The target is a bacterial HTH arsR-type domain-containing protein.

Target sequence: MSDAALWSALADPHRRAIVALLRERPRPVGEIVEACGLSQPSTSKHLKVLREAGLVRVRQDAQRRVYDLDPAPIVALDAWLEPYRRLWNSSLDALGRRLDETSDDTGRPPPPKD

Starting binder sequence: GKKMKLRKVREILKKYPEEIQEEAFNIFAEAPEETEDEDEMFDFVSYKFGDKKAISGEDAQEIVSILLQ

A model of the two together, with the target as the first chain:
Amino acid sequence: MSDAALWSALADPHRRAIVALLRERPRPVGEIVEACGLSQPSTSKHLKVLREAGLVRVRQDAQRRVYDLDPAPIVALDAWLEPYRRLWNSSLDALGRRLDETSDDTGRPPPPKD
Amino acid sequence: GKKMKLRKVREILKKYPEEIQEEAFNIFAEAPEETEDEDEMFDFVSYKFGDKKAISGEDAQEIVSILLQ
Repeated sequence: MSDAALWSALADPHRRAIVALLRERPRPVGEIVEACGLSQPSTSKHLKVLREAGLVRVRQDAQRRVYDLDPAPIVALDAWLEPYRRLWNSSLDALGRRLDETSDDTGRPPPPKD
Repeated sequence: GKKMKLRKVREILKKYPEEIQEEAFNIFAEAPEETEDEDEMFDFVSYKFGDKKAISGEDAQEIVSILLQ
């Protein structure tokens, strides 16, 4: 799966809303259509984009089509965020050291060195 | 053609109540005409019938197969 497909799929607010619905639980296609406030054909085209990006998967449950979130692209997105989290955490560690240097000792251990 | 597909769909729906049988004509008016995507056609049939459990899953699959021919 390409990174471009993931970012393009998530750029649309309707598709982000669908992902949020499926995060809660799998849903049959009719529930997704009703929640989107779009026509069935428009909703199904959004679902196709999400399927092709690997963000959702679908199964036949007897007579129903049930959509579910595929966690793999979300795991990849989380990994993409890691350097930015590390940057922020480094800033918080530096702030914590400044606060410890200017405060009375309260028994709080210093942050671990990286 | 379309007439043969309509006949096949009507035959599948024959065992169901009349209001379900009447949807056979609407299927051909409303079905995605340009898609070869099986999942879009299944979404359509599921929305029409399957989410309400109006027809069996086996019959839904057969209708999708006919529509994609």

All structures and binding effects described here are computed, not measured.

What does F44M, in the binder's third helix, do to the starting design?

Result: It is predicted to diminish binding. F44 rests against target Q40, which methionine only grazes, suggesting that a broad ring covers this spot better than a flexible chain. Binder D37 and D43 also lose salt bridges to target K48 and R65, respectively. The starting design remains the reference.

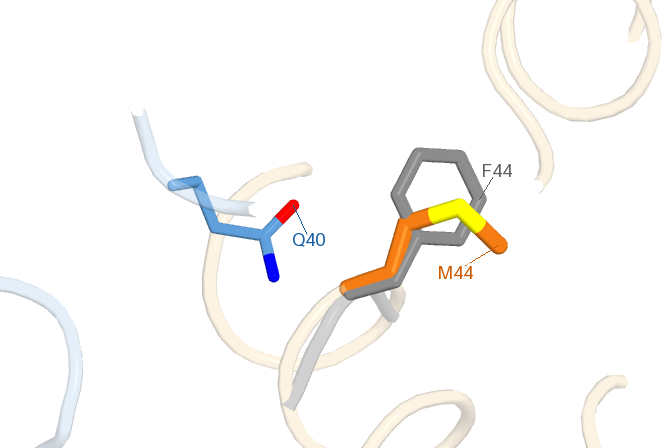
F44M beside target Q40, with the old side chain gray, the new one orange and target residues blue. Each close-up shows one of several predicted models, with close polar atoms joined by dashes; the discussion ignores those that don't recur across predictions.

How does D39E, in the same helix, fare?

Result: This candidate is predicted to bind worse. D39 lies against target R51 and R65 and forms salt bridges with both. Glutamate keeps only the R65 bridge and the packing on R51. The charge is unchanged, so the extra carbon probably misplaces the acid between the two arginines.

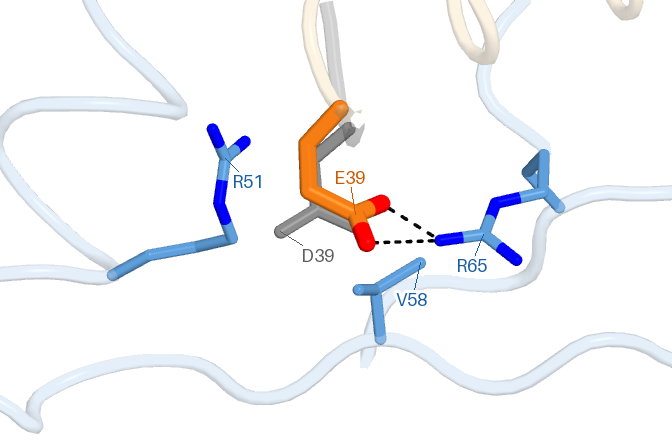
D39E with target R51, V58 and R65.

What happens with S46D/G50D/K52F, spanning helix 3 and the following loop?

Result: Weaker binding is predicted, and the candidate cannot be placed on the target with confidence. In the reference, S46 hydrogen-bonds to the backbone of target R65, G50 skims target Q63 and R64, and K52 has no lasting contact. Replacing two small residues may crowd the interface, but no single change can be blamed.

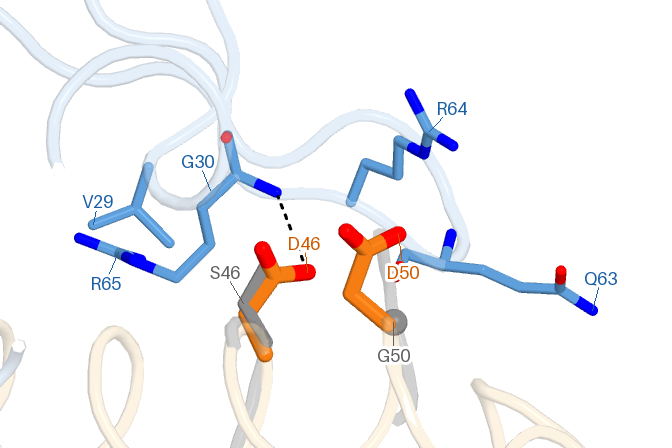
S46D and G50D with target V29, G30, Q63, R64 and R65.

What about K53L in that loop?

Result: The change is predicted to be neutral. Lysine only brushes target Q63, and leucine has no stable partner. Contacts shift elsewhere, with binder S46 trading its hydrogen bond to the target R65 backbone for one to Q60, but gains and losses appear to cancel. The reference stays.

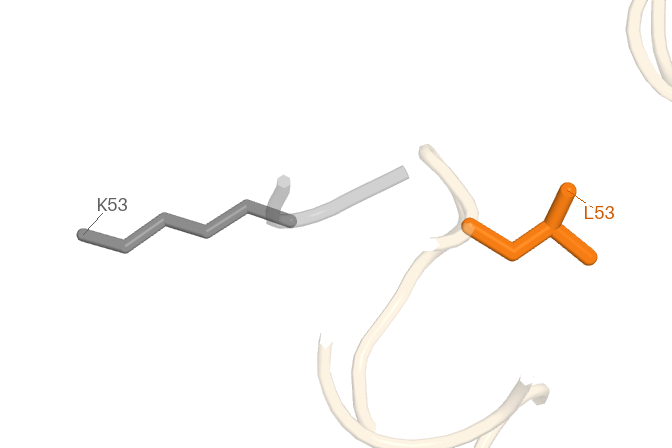
K53L, with the old binder laid onto the new pose and no target residue near enough to draw.

How does the binder respond to R7E in helix 1?

Result: R7E is predicted to boost binding and becomes the new reference. The contacts do not explain why: neither side chain steadily touches the target, and binder Y47 even loses its packing on target G30. One possibility is that a more negative binder suits a site rich in arginine and lysine.

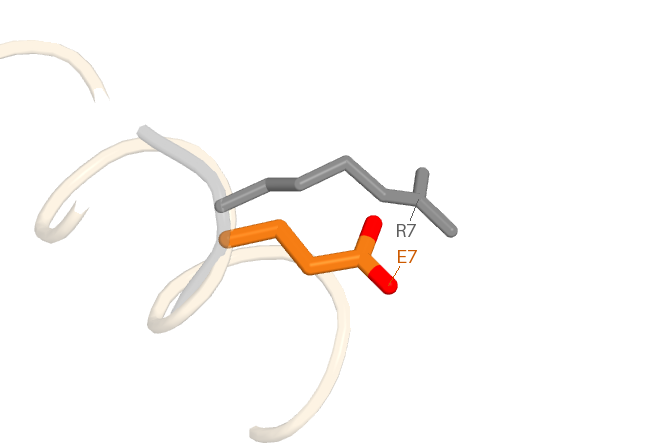
R7E, with the old binder laid onto the new pose and no target residue near enough to draw.

What does A54V do in the loop after helix 3?

Result: The candidate is predicted to bind more tightly, and V54 is carried forward. Both residues hydrogen-bond to target Q63 through their backbone. The differences lie nearby: binder D51 now packs against target P28 and hydrogen-bonds to the G30 backbone, while binder K53 no longer sits near the like-charged target R64. Branched valine may steer the loop into a better-fitting shape.

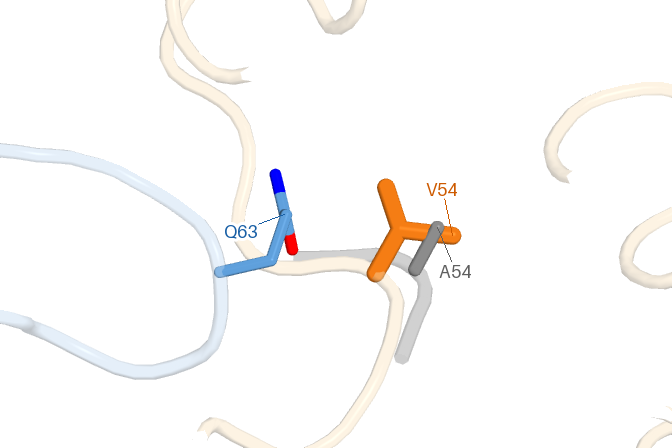
A54V with target Q63.

What comes of M4E/E19D/F42L, one change in each of the first three helices?

Result: Together they are predicted to be beneficial, and all three enter the reference. Binder positions 4 and 19 have no steady target contact before or after. L42 keeps phenylalanine's packing on target R65 but gives up Q60, and binder Y47 regains target G30. A ring is evidently not required at 42, though the gain cannot be assigned to one change.

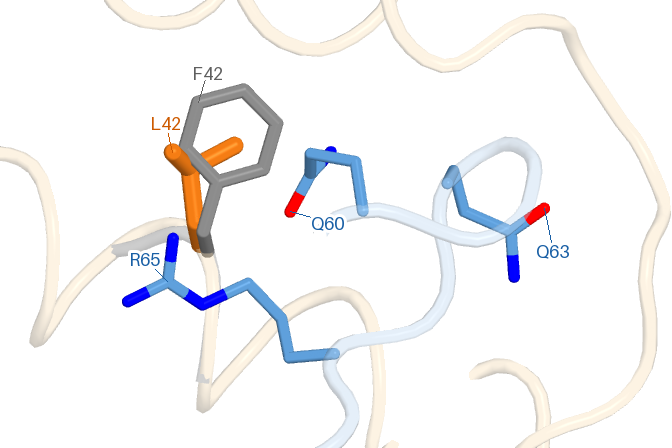
F42L with target Q60, Q63 and R65.

And K3N/E40Y/L42M, in helices 1 and 3?

Result: This set is predicted to bind more weakly. Y40 packs against target P41 and S44 but forfeits the salt bridge E40 makes to target K45. M42 still rests on target R65, and binder position 3 stays out of contact. Binder D37 also loses its bridge to target R51, so lost charge pairing plausibly outweighs the new packing.

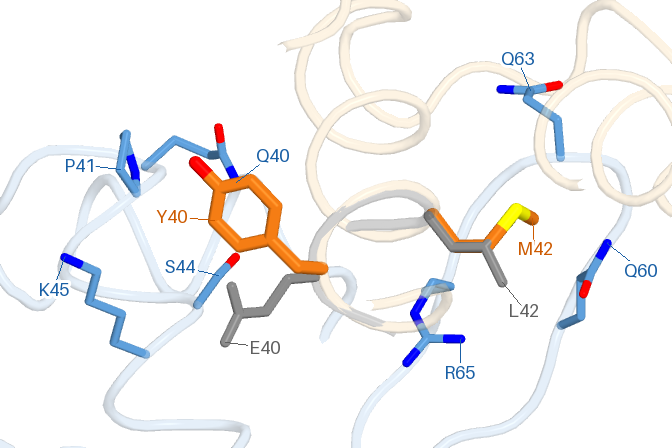
E40Y and L42M with target Q40, P41, S44, K45, Q60, Q63 and R65.

Where does D43F/F49V/I55L, in helix 3 and the loop after it, lead?

Result: It is predicted to diminish binding sharply, and no reliable binding pose emerges. In the reference, D43 hydrogen-bonds to target S44 and Y67 and pairs with R65, none of which a phenylalanine side chain can do. That makes it a likely culprit, but F49 and I55 both pack against target Q63, so their replacement may matter too.

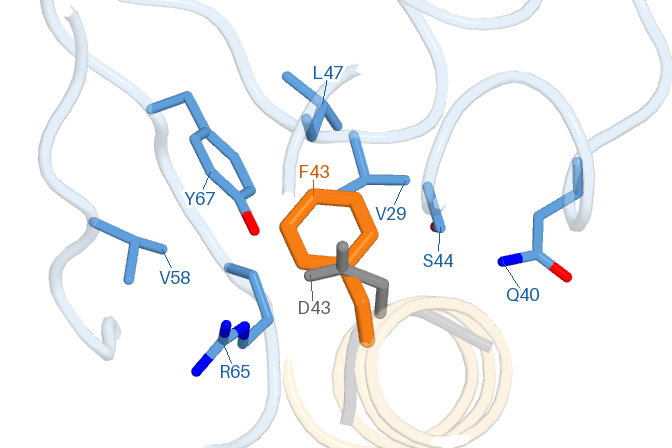
D43F, with the variant laid onto the earlier design's pose, beside target V29, Q40, S44, L47, R65 and Y67.

How does E40V/D43E/G57A, in helices 3 and 4, compare with the reference?

Result: Much worse binding is predicted. V40 swaps the salt bridge to target K45 for contact with S44. A57 touches target Q60 but lacks glycine's backbone hydrogen bond to A62. E43 keeps aspartate's polar partners and adds target R51, while binder D37 loses that arginine. Any of the three could contribute.

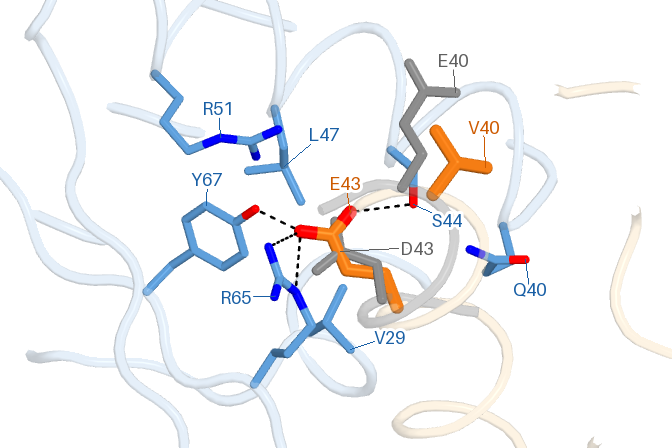
D43E and E40V with target V29, Q40, S44, L47, R51, R65 and Y67.

What is the effect of D51E in the binder's loop?

Result: It is predicted to be deleterious. D51 nestles against target P28, hydrogen-bonds to the G30 backbone and uses its own backbone to bond with R64. Glutamate retains only a glancing contact with R64. A short side chain seems necessary to meet the target backbone while keeping the loop close.

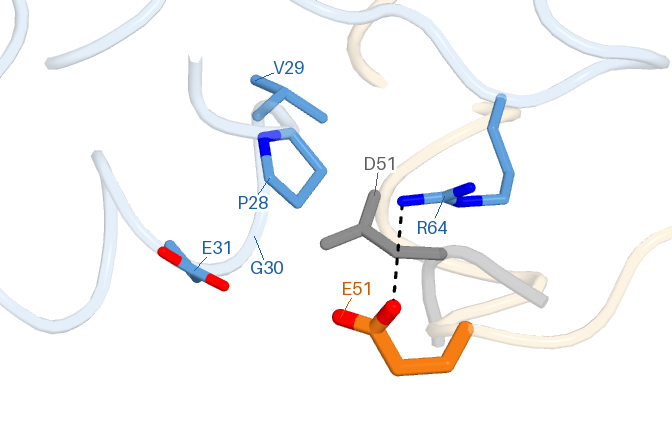
D51E with target P28, V29, G30, E31 and R64.

What happens when D43E/F44E/K53H alters helix 3 and the loop together?

Result: The candidate is predicted to bind far more weakly. E43 preserves aspartate's polar contacts, but E44 hardly reaches target Q40. K53, which in this reference forms a salt bridge with target D61, gives way to a histidine that hydrogen-bonds there instead. Binder D37 and D51 also lose contacts, so the cost may be shared.

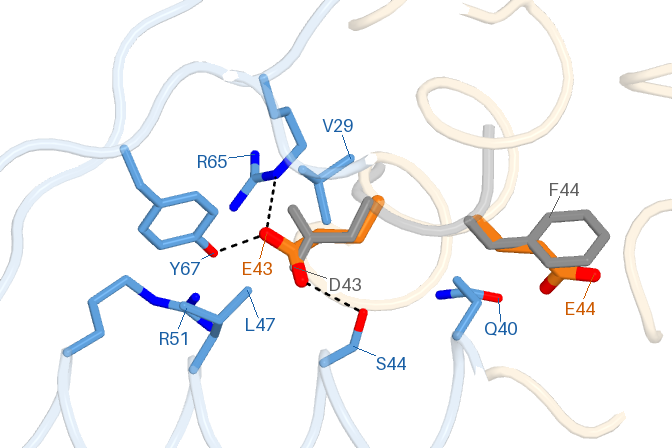
D43E and F44E with target V29, Q40, S44, L47, R51, R65 and Y67.

What about E4M, which restores the starting residue in helix 1?

Result: Binding is predicted to be essentially unchanged, and the reference keeps E4. Neither residue has a steady target contact. This suggests that M4E contributed little to the earlier triple change, and that extra negative charge does not help everywhere.

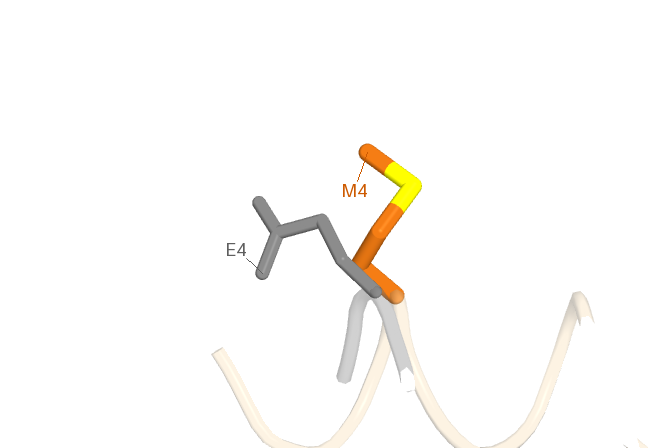
E4M, with no target residue near enough to draw.

How does F44Y/K52Y/S56N, in helix 3 and the loop, turn out?

Result: The combination is predicted to be neutral and is not adopted. Y52 keeps lysine's backbone hydrogen bond to target Q63, and N56, like serine, only skims target A62 and Q63. Neither position appears to depend much on its side chain. Y44 touches target Q40 more lightly than phenylalanine does, though retaining a ring may limit the cost.

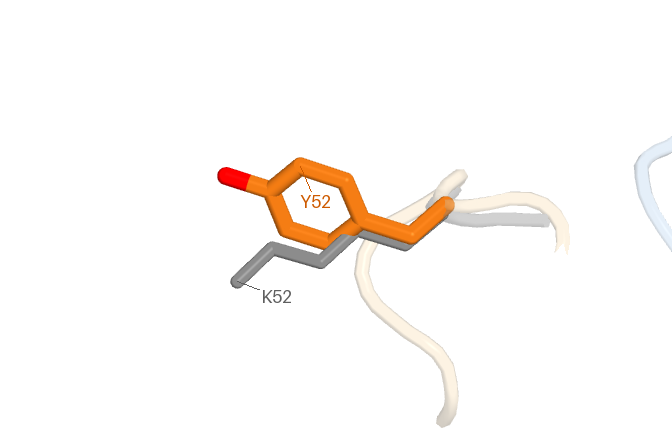
K52Y, with no target residue near enough to draw.

What does G57M do in helix 4?

Result: A large loss of binding is predicted. Methionine packs against target Q60 and Q63, but the backbone-to-backbone hydrogen bond with target A62 disappears, as it did with alanine. Farther off, binder D43 loses target S44 and binder D37 loses its bridge to target K48. Having no side chain probably lets glycine bring the two backbones together.

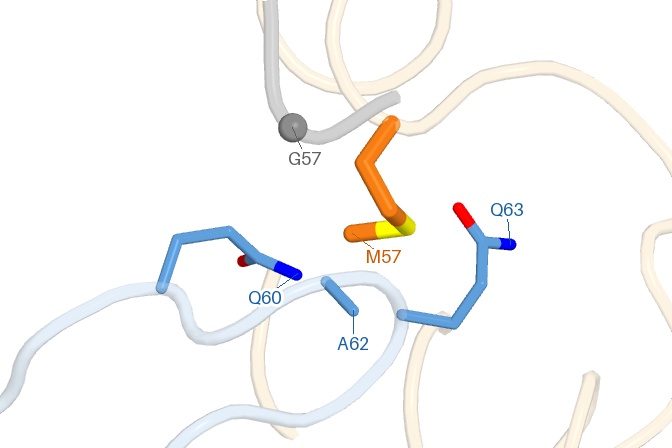
G57M with target Q60, A62 and Q63.

How does the loop take D51R?

Result: This candidate is predicted to bind worse. Arginine merely brushes target E31 and R64, giving up aspartate's packing on P28 and its hydrogen bonds to G30 and R64. Since glutamate loses the same contacts, length and fit probably matter here beyond charge alone.

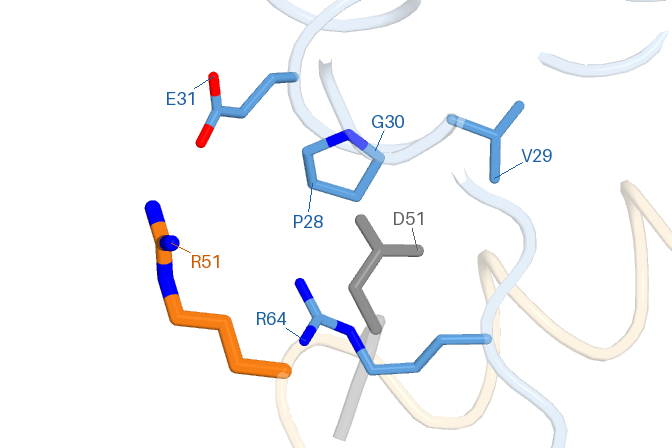
D51R with target P28, V29, G30, E31 and R64.

What does D43E do by itself in helix 3?

Result: It is predicted to diminish binding. Glutamate keeps the hydrogen bonds to target S44 and Y67 and the bridge to R65, and adds a bridge to R51. However, binder D37 loses its R51 bridge and its packing on target K48, as in both other candidates carrying E43. The longer acid seems to gain a partner at its neighbor's expense.

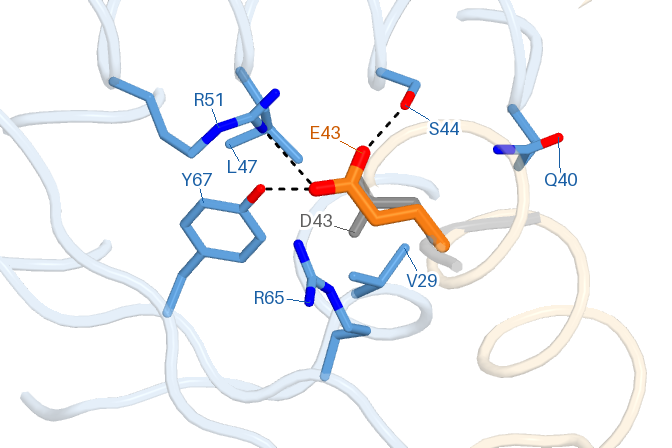
D43E with target V29, Q40, S44, L47, R51, R65 and Y67.

What follows from Y47E, one turn farther along the helix?

Result: The change is predicted to be strongly deleterious. Tyrosine covers target G30, V33 and Q40, whereas glutamate reaches only Q40, and binder D51 loses its hold on target P28 and G30. A charged group is a poor cover for this partly nonpolar patch, and the ring may also help seat the adjoining loop.

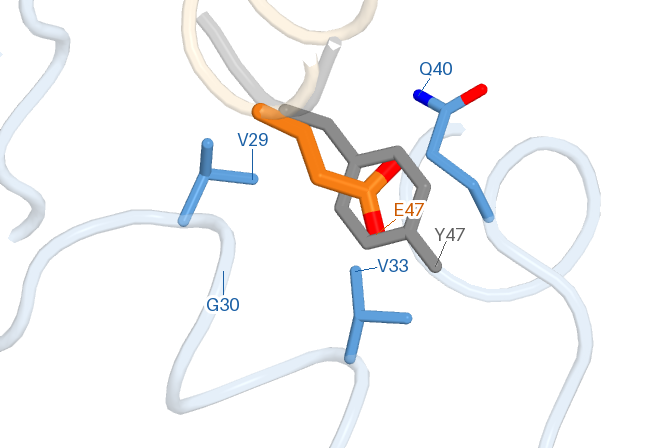
Y47E with target V29, G30, V33 and Q40.

How does Q61Y in helix 4 fare?

Result: Little change in binding is predicted, so the reference stays. Tyrosine lies against target Q60, which glutamine only grazes, but added packing at this apparent edge of the interface brings no clear benefit.

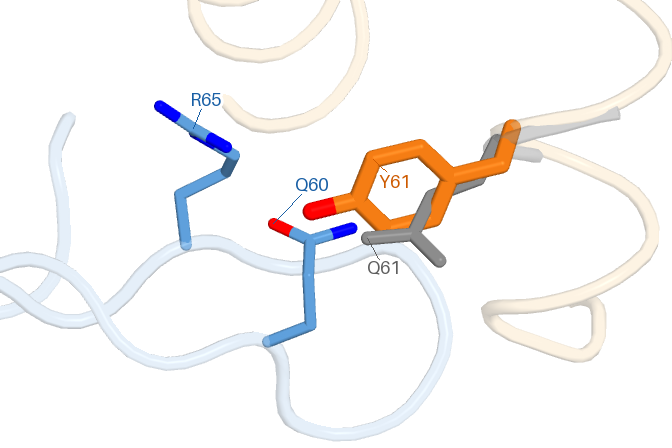
Q61Y with target Q60 and R65.

The best design overall carries M4E/R7E/E19D/F42L/A54V. It is predicted to bind far better than the starting design, with a confidently modelled interface.

Final binder sequence: GKKEKLEKVREILKKYPEDIQEEAFNIFAEAPEETEDEDEMLDFVSYKFGDKKVISGEDAQEIVSILLQ

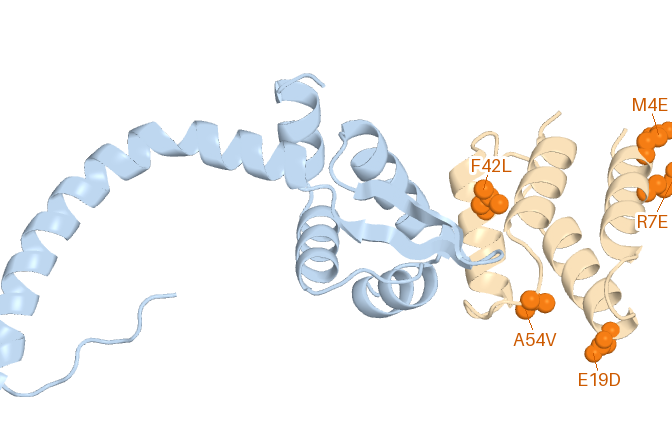
The final complex, with the target pale blue, the binder pale orange and side chains that differ from the start as orange spheres.

For this target, the predictions favor a cluster of acids in and just before binder helix 3. D37 pairs with target K48 and R51, D39 with R51 and R65, and E40 with K45, while D43 engages S44, R65 and Y67. Short aspartates are preferred at binder positions 39 and 43. Around them, the models favor Y47 over target G30 and V33, an aromatic residue at 44 beside target Q40, leucine at 42 against target R65, and small S46 bonding to that arginine's backbone.

The binder's following loop appears to depend on shape. The predictions favor D51 against target P28 and G30, valine at 54, and glycine at 57 for the backbone bond to target A62. Binder residues 52, 54 and 55 hold target Q63 through backbone hydrogen bonds, with F49 and I55 packing against it. Away from the interface, glutamate is preferred to arginine at binder position 7, for reasons that remain uncertain.

The predictions argue against lengthening binder D39, D43 or D51, replacing the Y47 ring with an acid, adding bulk at G57, or trading established salt bridges and backbone hydrogen bonds for extra packing.